Mutations of an antibody Fv designed against a Noviherbaspirillum BON domain-containing protein

The target was a BON domain-containing protein from Noviherbaspirillum: MKTTGLVLCAALVLGACASPQKSPDAELAARIKQEIAQTEGIGSARSVNVETAKGVVILSGFIGTEKQKNDAAQTALKVSGVQQVFNNIQVLNRSSGQ

Starting Fv (each chain numbered sequentially; H: marks heavy, L: light, and target residues have no prefix): VH: EVQLVQSGAEVKKPGSSVKVSCKASGYTFTDYDISWVRQAPGQGLEWMGEIDPEDGTTYYAQKFQGRVTITADESTSTAYMELSSLRSEDTAVYYCARSFERGFVGLAYWGQGTLVTVSS VL: NFMLTQPHSVSESPGKTVTISCTRSSGNIGLAFVQWYQQRPGSAPTTVIYRRDKRASGVPDRFSGSIDSSSNSASLTISGLKTEDEADYYCQSAGDSSNLGVFGGGTKLTVL

In silico complex, binder last:
């Protein structure tokens, strides 16, 4: 599976500023990651990557169980501004296959 | 009341370009996305692209990439769609539509449509 | 990239209930929102349902939307059919950034 980074075209030059501006997509991605980190039972959101473009969200990375994988995607869908979630998270420690 | 009023029908030759206007009223123009959707005779709806009038950010369907240009003029509350290198299969009714909210693809209000006919 | 497949036509008698399906070819429709549009002959589309199950302003409550994850589909259900409901109906959902507004092929509803 390929994780495709979102290309954000920021029109602003921020080199002289102390406070960089975030694009709406970057702000949405950060909020989604925060909401996933606050979800009961998921643990650290650091193993889940979030990419967004125009409310379309791609989740990737690793998580411990299928339930946690599903909960992460449902959490993302509930965030204001999200209209579609692609759940590409890989579940670790899958015993016995199937 | 929200209204989207489009420019009139056009007849074009293959290889030329068409620019359709969409004048918005009844709301704050920069608060919502404007999408362009076309419908060939007897066919379904086809998304072409959209613009956020606040910052001019556009998204285009891959099928039209390189031929379509969507713009917005805040001072006149008017969006434009220009389609170049016209072919007979571009004959369609072209609609503009306003989103329910910025960043959402769902369309709340529709223009009346503009027939563009491409014939030799 | 996915397609939304609708039946070409459906028909039903006044007063009855009809369901129009919208089946998604890949991905999970339960992780997306679905819109439904009505288009009467010679007219621009109007919005009936947005965000899978919310009625647009002025739409009667006999129109409802739903999702079925097991068949990866959305449905528009119209109860108490009236002759004024005769129209084409399109589902729509967000795709990726190269095709955000994916539409279904449309369904012609005939009320007889």
């Amino acid at each position: 599976m390929k994780t495709t980074g979102l290309v954000l075209c920021a029109a602003l030059v921020l080199g002289a500023c102390a406070s960089p501006q975030k694009s709406p997509d970057a702000e949405l991605a950060a909020r989604i990651k925060q909401e996933i980190a606050q979800t009961e039972g998921i643990g650290s959101a650091r193993s889940v990557n979030v990419e967004t473009a125009k409310g379309v969200v791609i989740l990737s990375g690793f998580i411990g169980t299928e339930k946690q994988k599903n909960d992460a995607a449902q959490t993302a869908l509930k965030v204001s501004g999200v209209q579609q979630v692609f759940n590409n998270i890989q579940v670790l420690n899958r015993s016995s296959g199937q | 009341e929200v209204q989207l009023v489009q420019s009139g029908a056009e007849v074009k030759k293959p290889g030329s370009s068409v620019k359709v206007s969409c004048k918005a009223s009844g709301y704050t123009f920069t608060d919502y996305d404007i999408s362009w959707v076309r419908q060939a005779p007897g066919q379904g709806l086809e998304w072409m692209g959209e613009i956020d009038p606040e910052d001019g950010t556009t998204y285009y369907a891959q099928k039209f990439q390189g031929r379509v240009t969507i713009t917005a003029d805040e001072s006149t509350s008017t969006a434009y769609m220009e389609l170049s290198s016209l072919r007979s299969e571009d004959t369609a009714v072209y609609y503009c539509a306003r989103s329910f909210e910025r960043g959402f693809v769902g369309l709340a209000y529709w223009g009346q449509g503009t027939l563009v006919t491409v014939s030799s | 990239n996915f397609m939304l497949t609708q039946p070409h036509s459906v028909s039903e008698s006044p007063g009855k209930t009809v369901t129009i399906s919208c089946t998604r070819s890949s991905g999970n429709i339960g992780l997306a929102f679905v819109q439904w549009y009505q288009q009467r002959p010679g007219s621009a589309p109007t919005t009936v349902i947005y965000r899978r199950d919310k009625r647009a302003s002025g739409v009667p409550d006999r129109f409802s939307g739903s999702i079925d994850s097991s068949s990866n589909s959305a449905s528009l259900t119209i109860s108490g059919l009236k002759t004024e409901d005769e129209a084409d109906y399109y589902c729509q959902s967000a795709g990726d950034s190269s095709n955000l507004g994916v539409f279904g092929g449309g369904t012609k509803l005939t009320v007889l």

All structures and binding outcomes described here were computed rather than measured.

1. L:F33N replaced a CDR-L1 phenylalanine that rested against target Leu77 and Gln83 and shared a backbone hydrogen bond with Gln83. The mutation was notable for a large predicted loss of binding, and the starting design remained the baseline. The mutant could not be placed reliably on the target. Asparagine probably lacked the broad, flat surface needed to cover these residues.

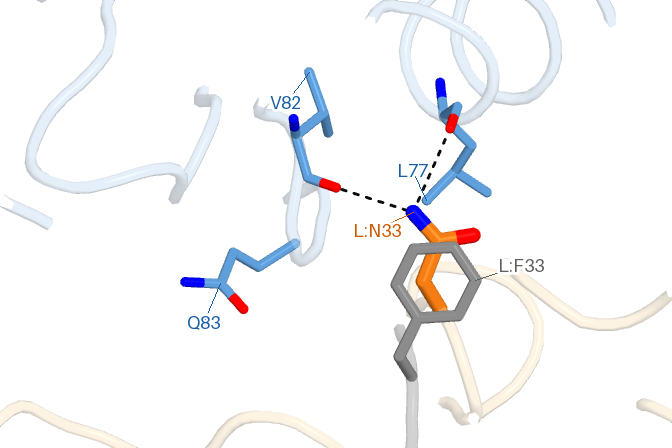
L:F33N near target Leu77, Val82 and Gln83, with the old side chain gray, the new one orange and target residues blue. These views use one predicted model apiece and draw its polar contacts as dashes; the discussion ignores those that don't recur across predictions.

2. H:G103N added a side chain to a CDR-H3 glycine whose backbone hydrogen-bonded to target Gln83. In our screen, it was predicted to strengthen binding, and the mutant became the baseline. H:Asn103 kept the backbone bond while also packing against and hydrogen-bonding to target Lys54. The gain likely came from giving the lysine's charged tip another polar partner.

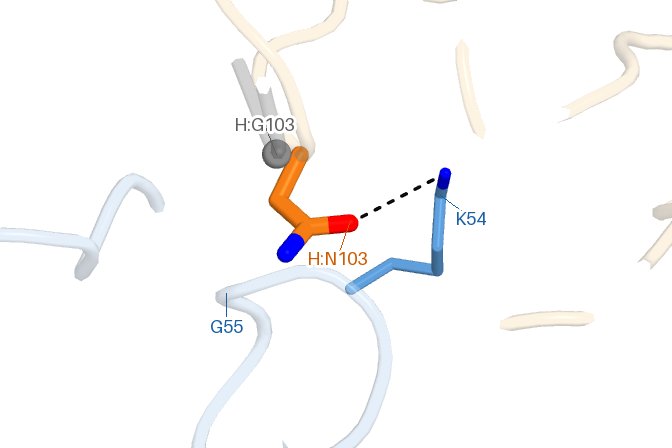
H:G103N with target Lys54 and Gly55.

3. L:R52I changed a CDR-L2 arginine that only grazed target Leu77. Set against the baseline, the mutant was far inferior in predicted binding. No dependable model of the complex emerged. So slight an original contact did not explain the loss, although the arginine's charge or support of neighboring loops may have mattered.

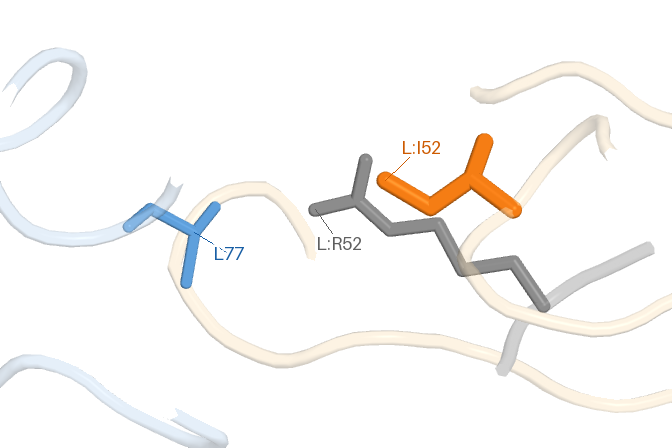
L:R52I with target Leu77.

4. L:A32I enlarged a CDR-L1 alanine in marginal contact with target Leu77, Gln83 and Gln84. This mutation severely impaired modelled binding. Its bound arrangement was uncertain, but a branched side chain may have crowded the spot where the flanking L:Leu31 and L:Phe33 paired with the target backbone.

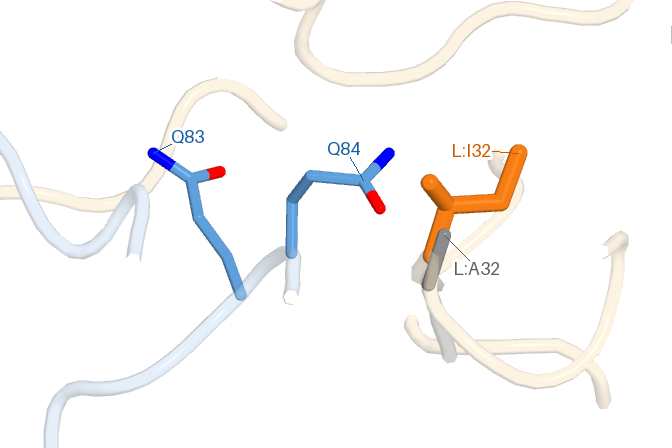
L:A32I laid onto the earlier design's pose, with target Gln83 and Gln84.

5. H:N103L replaced the new asparagine, which packed against target Lys54 and hydrogen-bonded to it and, through its backbone, to Gln83. The screen predicted much weaker binding, so H:Asn103 was retained. Leucine preserved the packing and the backbone bond but lost the bond to Lys54. Because the side chains are similar in size, this suggested that the amide's polarity mattered more than its bulk.

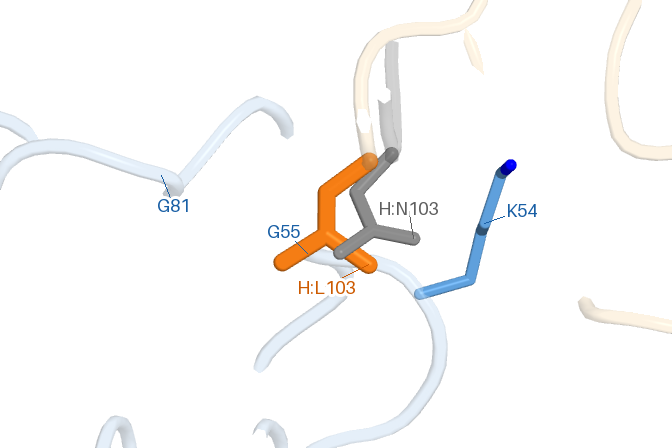
H:N103L with target Lys54, Gly55 and Gly81.

6. L:F33H substituted histidine for the phenylalanine lying against target Leu77 and Gln83. Compared with the baseline, predicted binding was about the same, and the mutation was not adopted. Histidine kept the original contacts and added a hydrogen bond to the Leu77 backbone, consistent with a ring suiting this site. The Fv shifted, forming hydrogen bonds from L:Arg52 and the L:Gly30 backbone to target Gln74, and from the L:Gly95 backbone to Gln84. Target Lys54, however, lost its salt bridges to H:Asp33 and H:Glu50 and its hydrogen bond to H:Asn103. The gains and losses apparently cancelled.

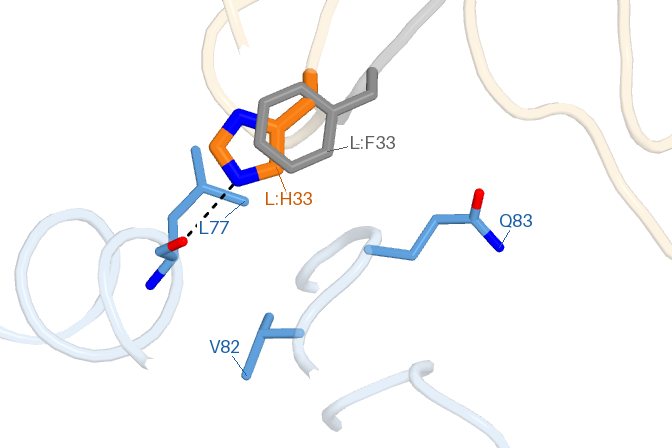
L:F33H with target Leu77, Val82 and Gln83.

7. L:L31K altered a CDR-L1 leucine that nestled against target Ala73 and Val85 and hydrogen-bonded with Val85, backbone to backbone. The result of note was a sharp fall in predicted binding. No reliable complex was obtained. Burying a charge against these nonpolar residues was probably costly.

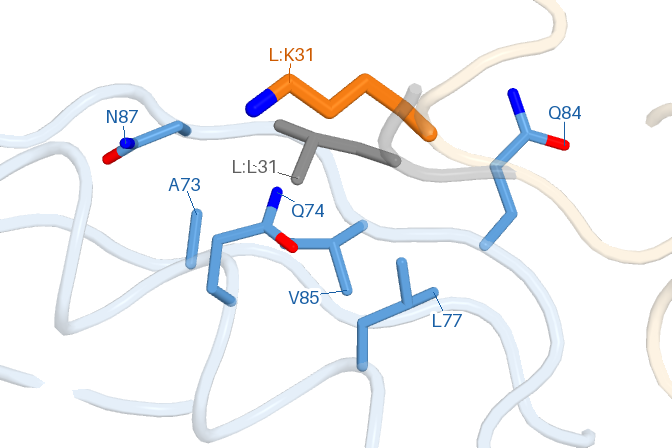
L:L31K with nearby target residues, including Ala73, Gln74 and Val85.

8. L:G95I placed isoleucine at a CDR-L3 glycine that lightly brushed target Val56 and Phe86. In the screen, it was predicted to weaken binding greatly. New contacts could not be assigned with confidence. The site may have had no room for a side chain, or the loop may have required backbone angles that favor glycine.

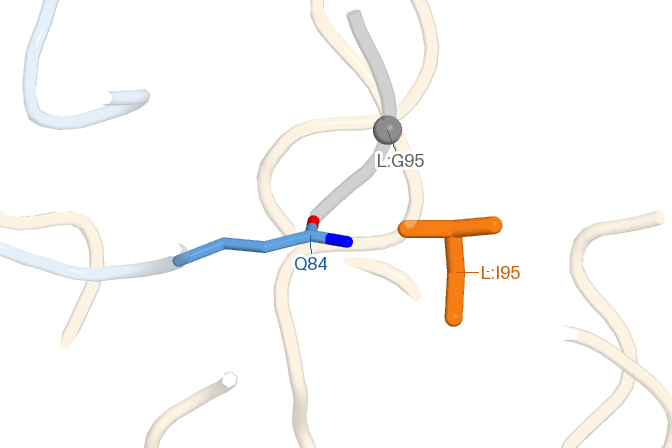
L:G95I with target Gln84.

9. L:S93R replaced a CDR-L3 serine that had no persistent contact with the target. Against the baseline, the mutant's computed binding was far poorer. Its position on the target was unresolved. Direct contacts offered no explanation, but a long, charged side chain could have disturbed the loop carrying L:Ala94 and L:Gly95.

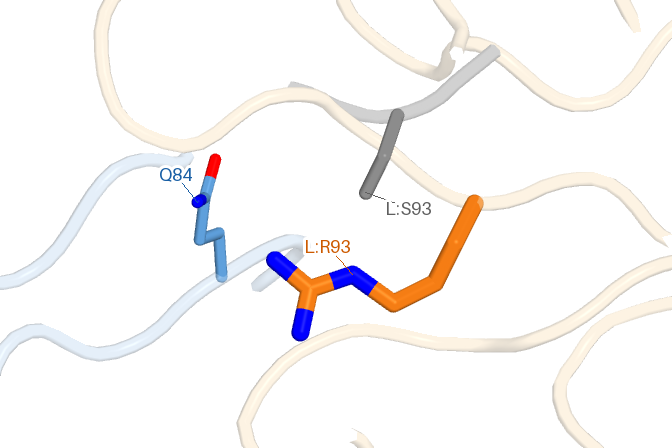
L:S93R with target Gln84.

10. L:G95L introduced leucine at the glycine bordering target Val56 and Phe86. The mutation was expected to impair binding severely. It too gave no trustworthy complex. Leucine branches farther from the backbone than isoleucine, so the branch point alone was unlikely to be the problem.

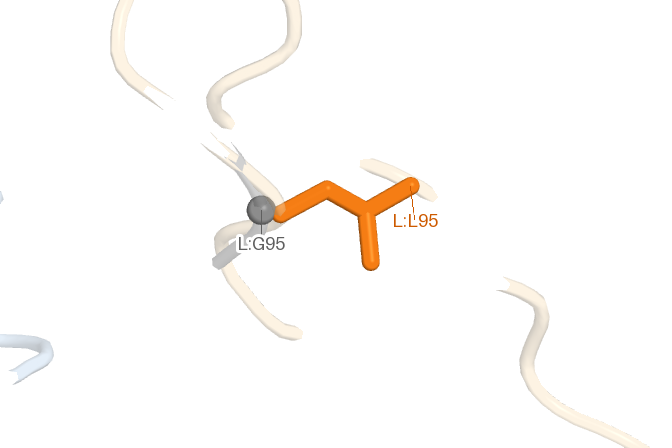
L:G95L, with no target residue close enough to be drawn.

11. H:D33G removed a CDR-H1 carboxylate that formed a salt bridge with target Lys54. Our screen predicted a large weakening of binding. Glycine made no lasting target contact, and the hydrogen bonds from H:Asn103 to Lys54 and from the L:Ala94 backbone to Gln84 also disappeared. The aspartate probably both balanced the lysine's charge and held it in place for other partners.

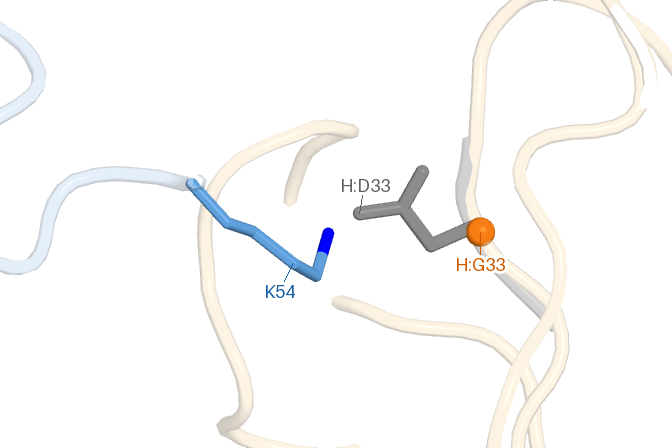
H:D33G with target Lys54.

12. H:Y59V shortened a CDR-H2 tyrosine that leaned on target Lys54. Set against the baseline, the mutant was superior in predicted binding, and the mutation was carried forward alongside H:G103N. Valine still touched Lys54, while new packing appeared between L:Leu31 and target Gln74 and between L:Asp96 and target Phe86. The smaller side chain may have let the light chain settle closer to the target.

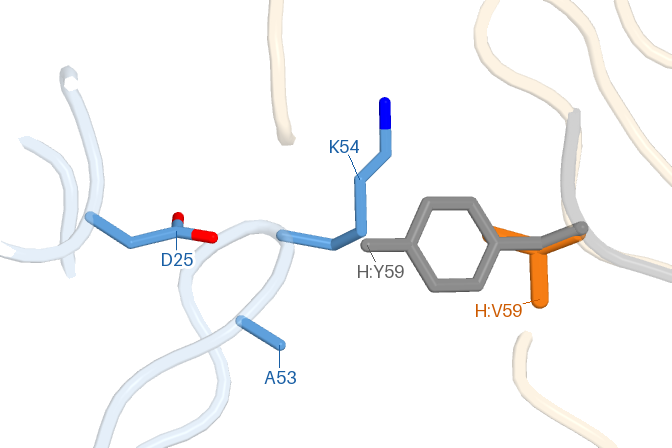
H:Y59V with target Asp25, Ala53 and Lys54.

13. L:L100Y exchanged a CDR-L3 leucine, also packed against target Lys54, for tyrosine. It was notable for a steep drop in modelled binding. The Fv moved, leaving the tyrosine only skimming target Gln83 and Gln84, while H:Val105 gained packing against Gln83. Lys54 traded its bonds with H:Asp33, H:Glu50 and H:Asn103 for salt bridges with H:Asp52 and H:Asp55. The larger ring likely displaced the lysine, and the substitute contacts did not appear to compensate.

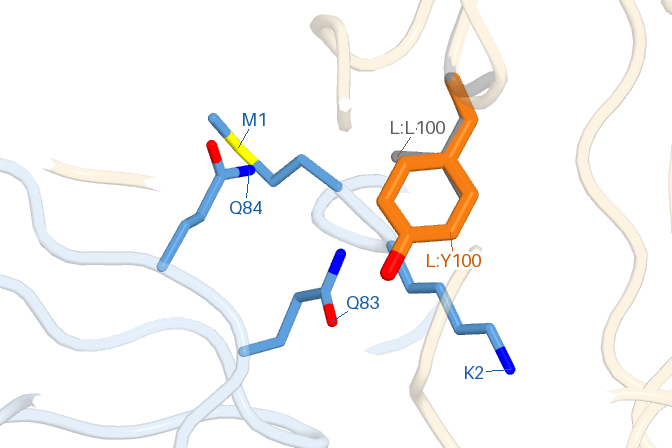
L:L100Y, with the old binder laid onto the new pose, near target Met1, Lys2, Gln83 and Gln84.

14. H:G106A added a methyl group to a CDR-H3 glycine that did not consistently touch the target. The screen predicted far weaker binding. Alanine made no stable contact either, so the contacts left the loss unexplained. Glycine may have helped shape the loop that presented H:Asn103, H:Phe104 and H:Val105.

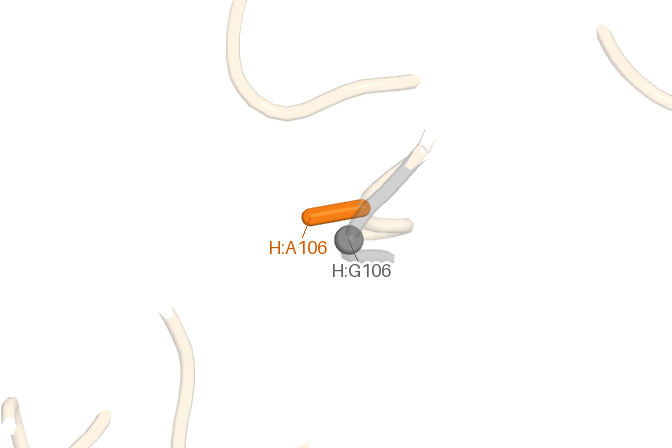
H:G106A, with no target residue near enough to be shown.

15. L:G95D put an acidic side chain on the glycine in glancing contact with target Val56 and Phe86. Relative to the baseline, predicted binding was far inferior. No well-defined complex resulted. Since a charged residue was disfavored along with the nonpolar ones, space or backbone geometry seemed more important than polarity.

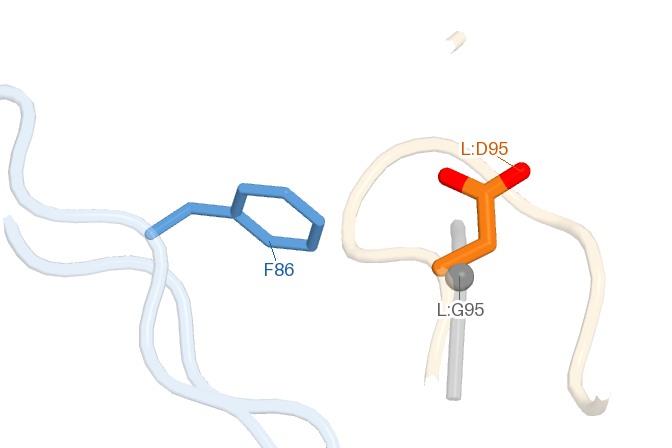
L:G95D laid onto the earlier design's pose, with target Phe86.

16. L:G95V placed the more compact valine at the same glycine beside target Val56 and Phe86. This mutation greatly impaired computed binding and was not kept. The bound arrangement was again uncertain, supporting the inference that the site needed glycine's small size or conformational freedom.

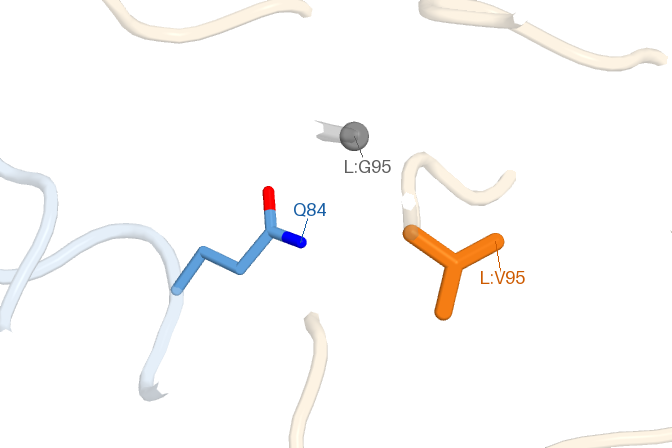
L:G95V with target Gln84.

The best design, H:G103N/H:Y59V, was predicted to bind far better than the starting Fv and had a confidently modelled interface: VH: EVQLVQSGAEVKKPGSSVKVSCKASGYTFTDYDISWVRQAPGQGLEWMGEIDPEDGTTVYAQKFQGRVTITADESTSTAYMELSSLRSEDTAVYYCARSFERNFVGLAYWGQGTLVTVSS VL: NFMLTQPHSVSESPGKTVTISCTRSSGNIGLAFVQWYQQRPGSAPTTVIYRRDKRASGVPDRFSGSIDSSSNSASLTISGLKTEDEADYYCQSAGDSSNLGVFGGGTKLTVL

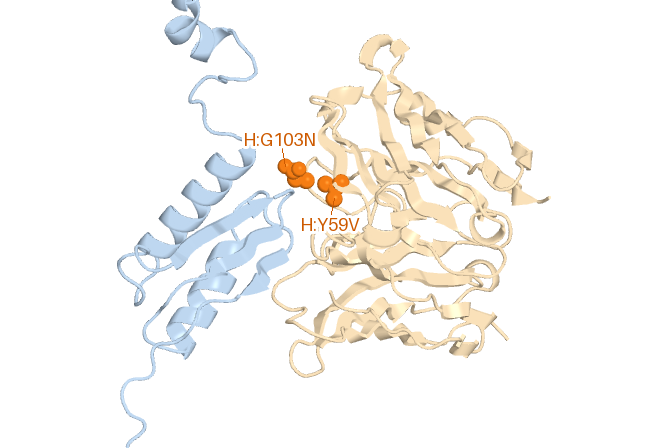
The final complex, with the target pale blue, the binder pale orange and the side chains changed by H:G103N/H:Y59V as orange spheres.

The predictions favored a binder that surrounded target Lys54 with acidic side chains at H:33 and H:50, a hydrogen-bonding amide at H:103, and moderately sized aliphatic residues at H:59 and L:100. They also favored backbone pairing with target Gln83 and Val85, supported by a nonpolar residue at L:31 against Ala73 and Val85 and a ring, phenylalanine or histidine, at L:33 against Leu77 and Gln83. H:Phe104, H:Val105, L:Ala94 and L:Asp96 completed the interface, although these, like H:Glu50, were never varied.

The predictions argued against removing the polar partners of Lys54, or placing lysine at L:31, asparagine at L:33 or tyrosine at L:100. Positions with little or no target contact were not free to change either: the models favored keeping L:Gly95 and H:Gly106, the small L:Ala32 and L:Ser93, and L:Arg52.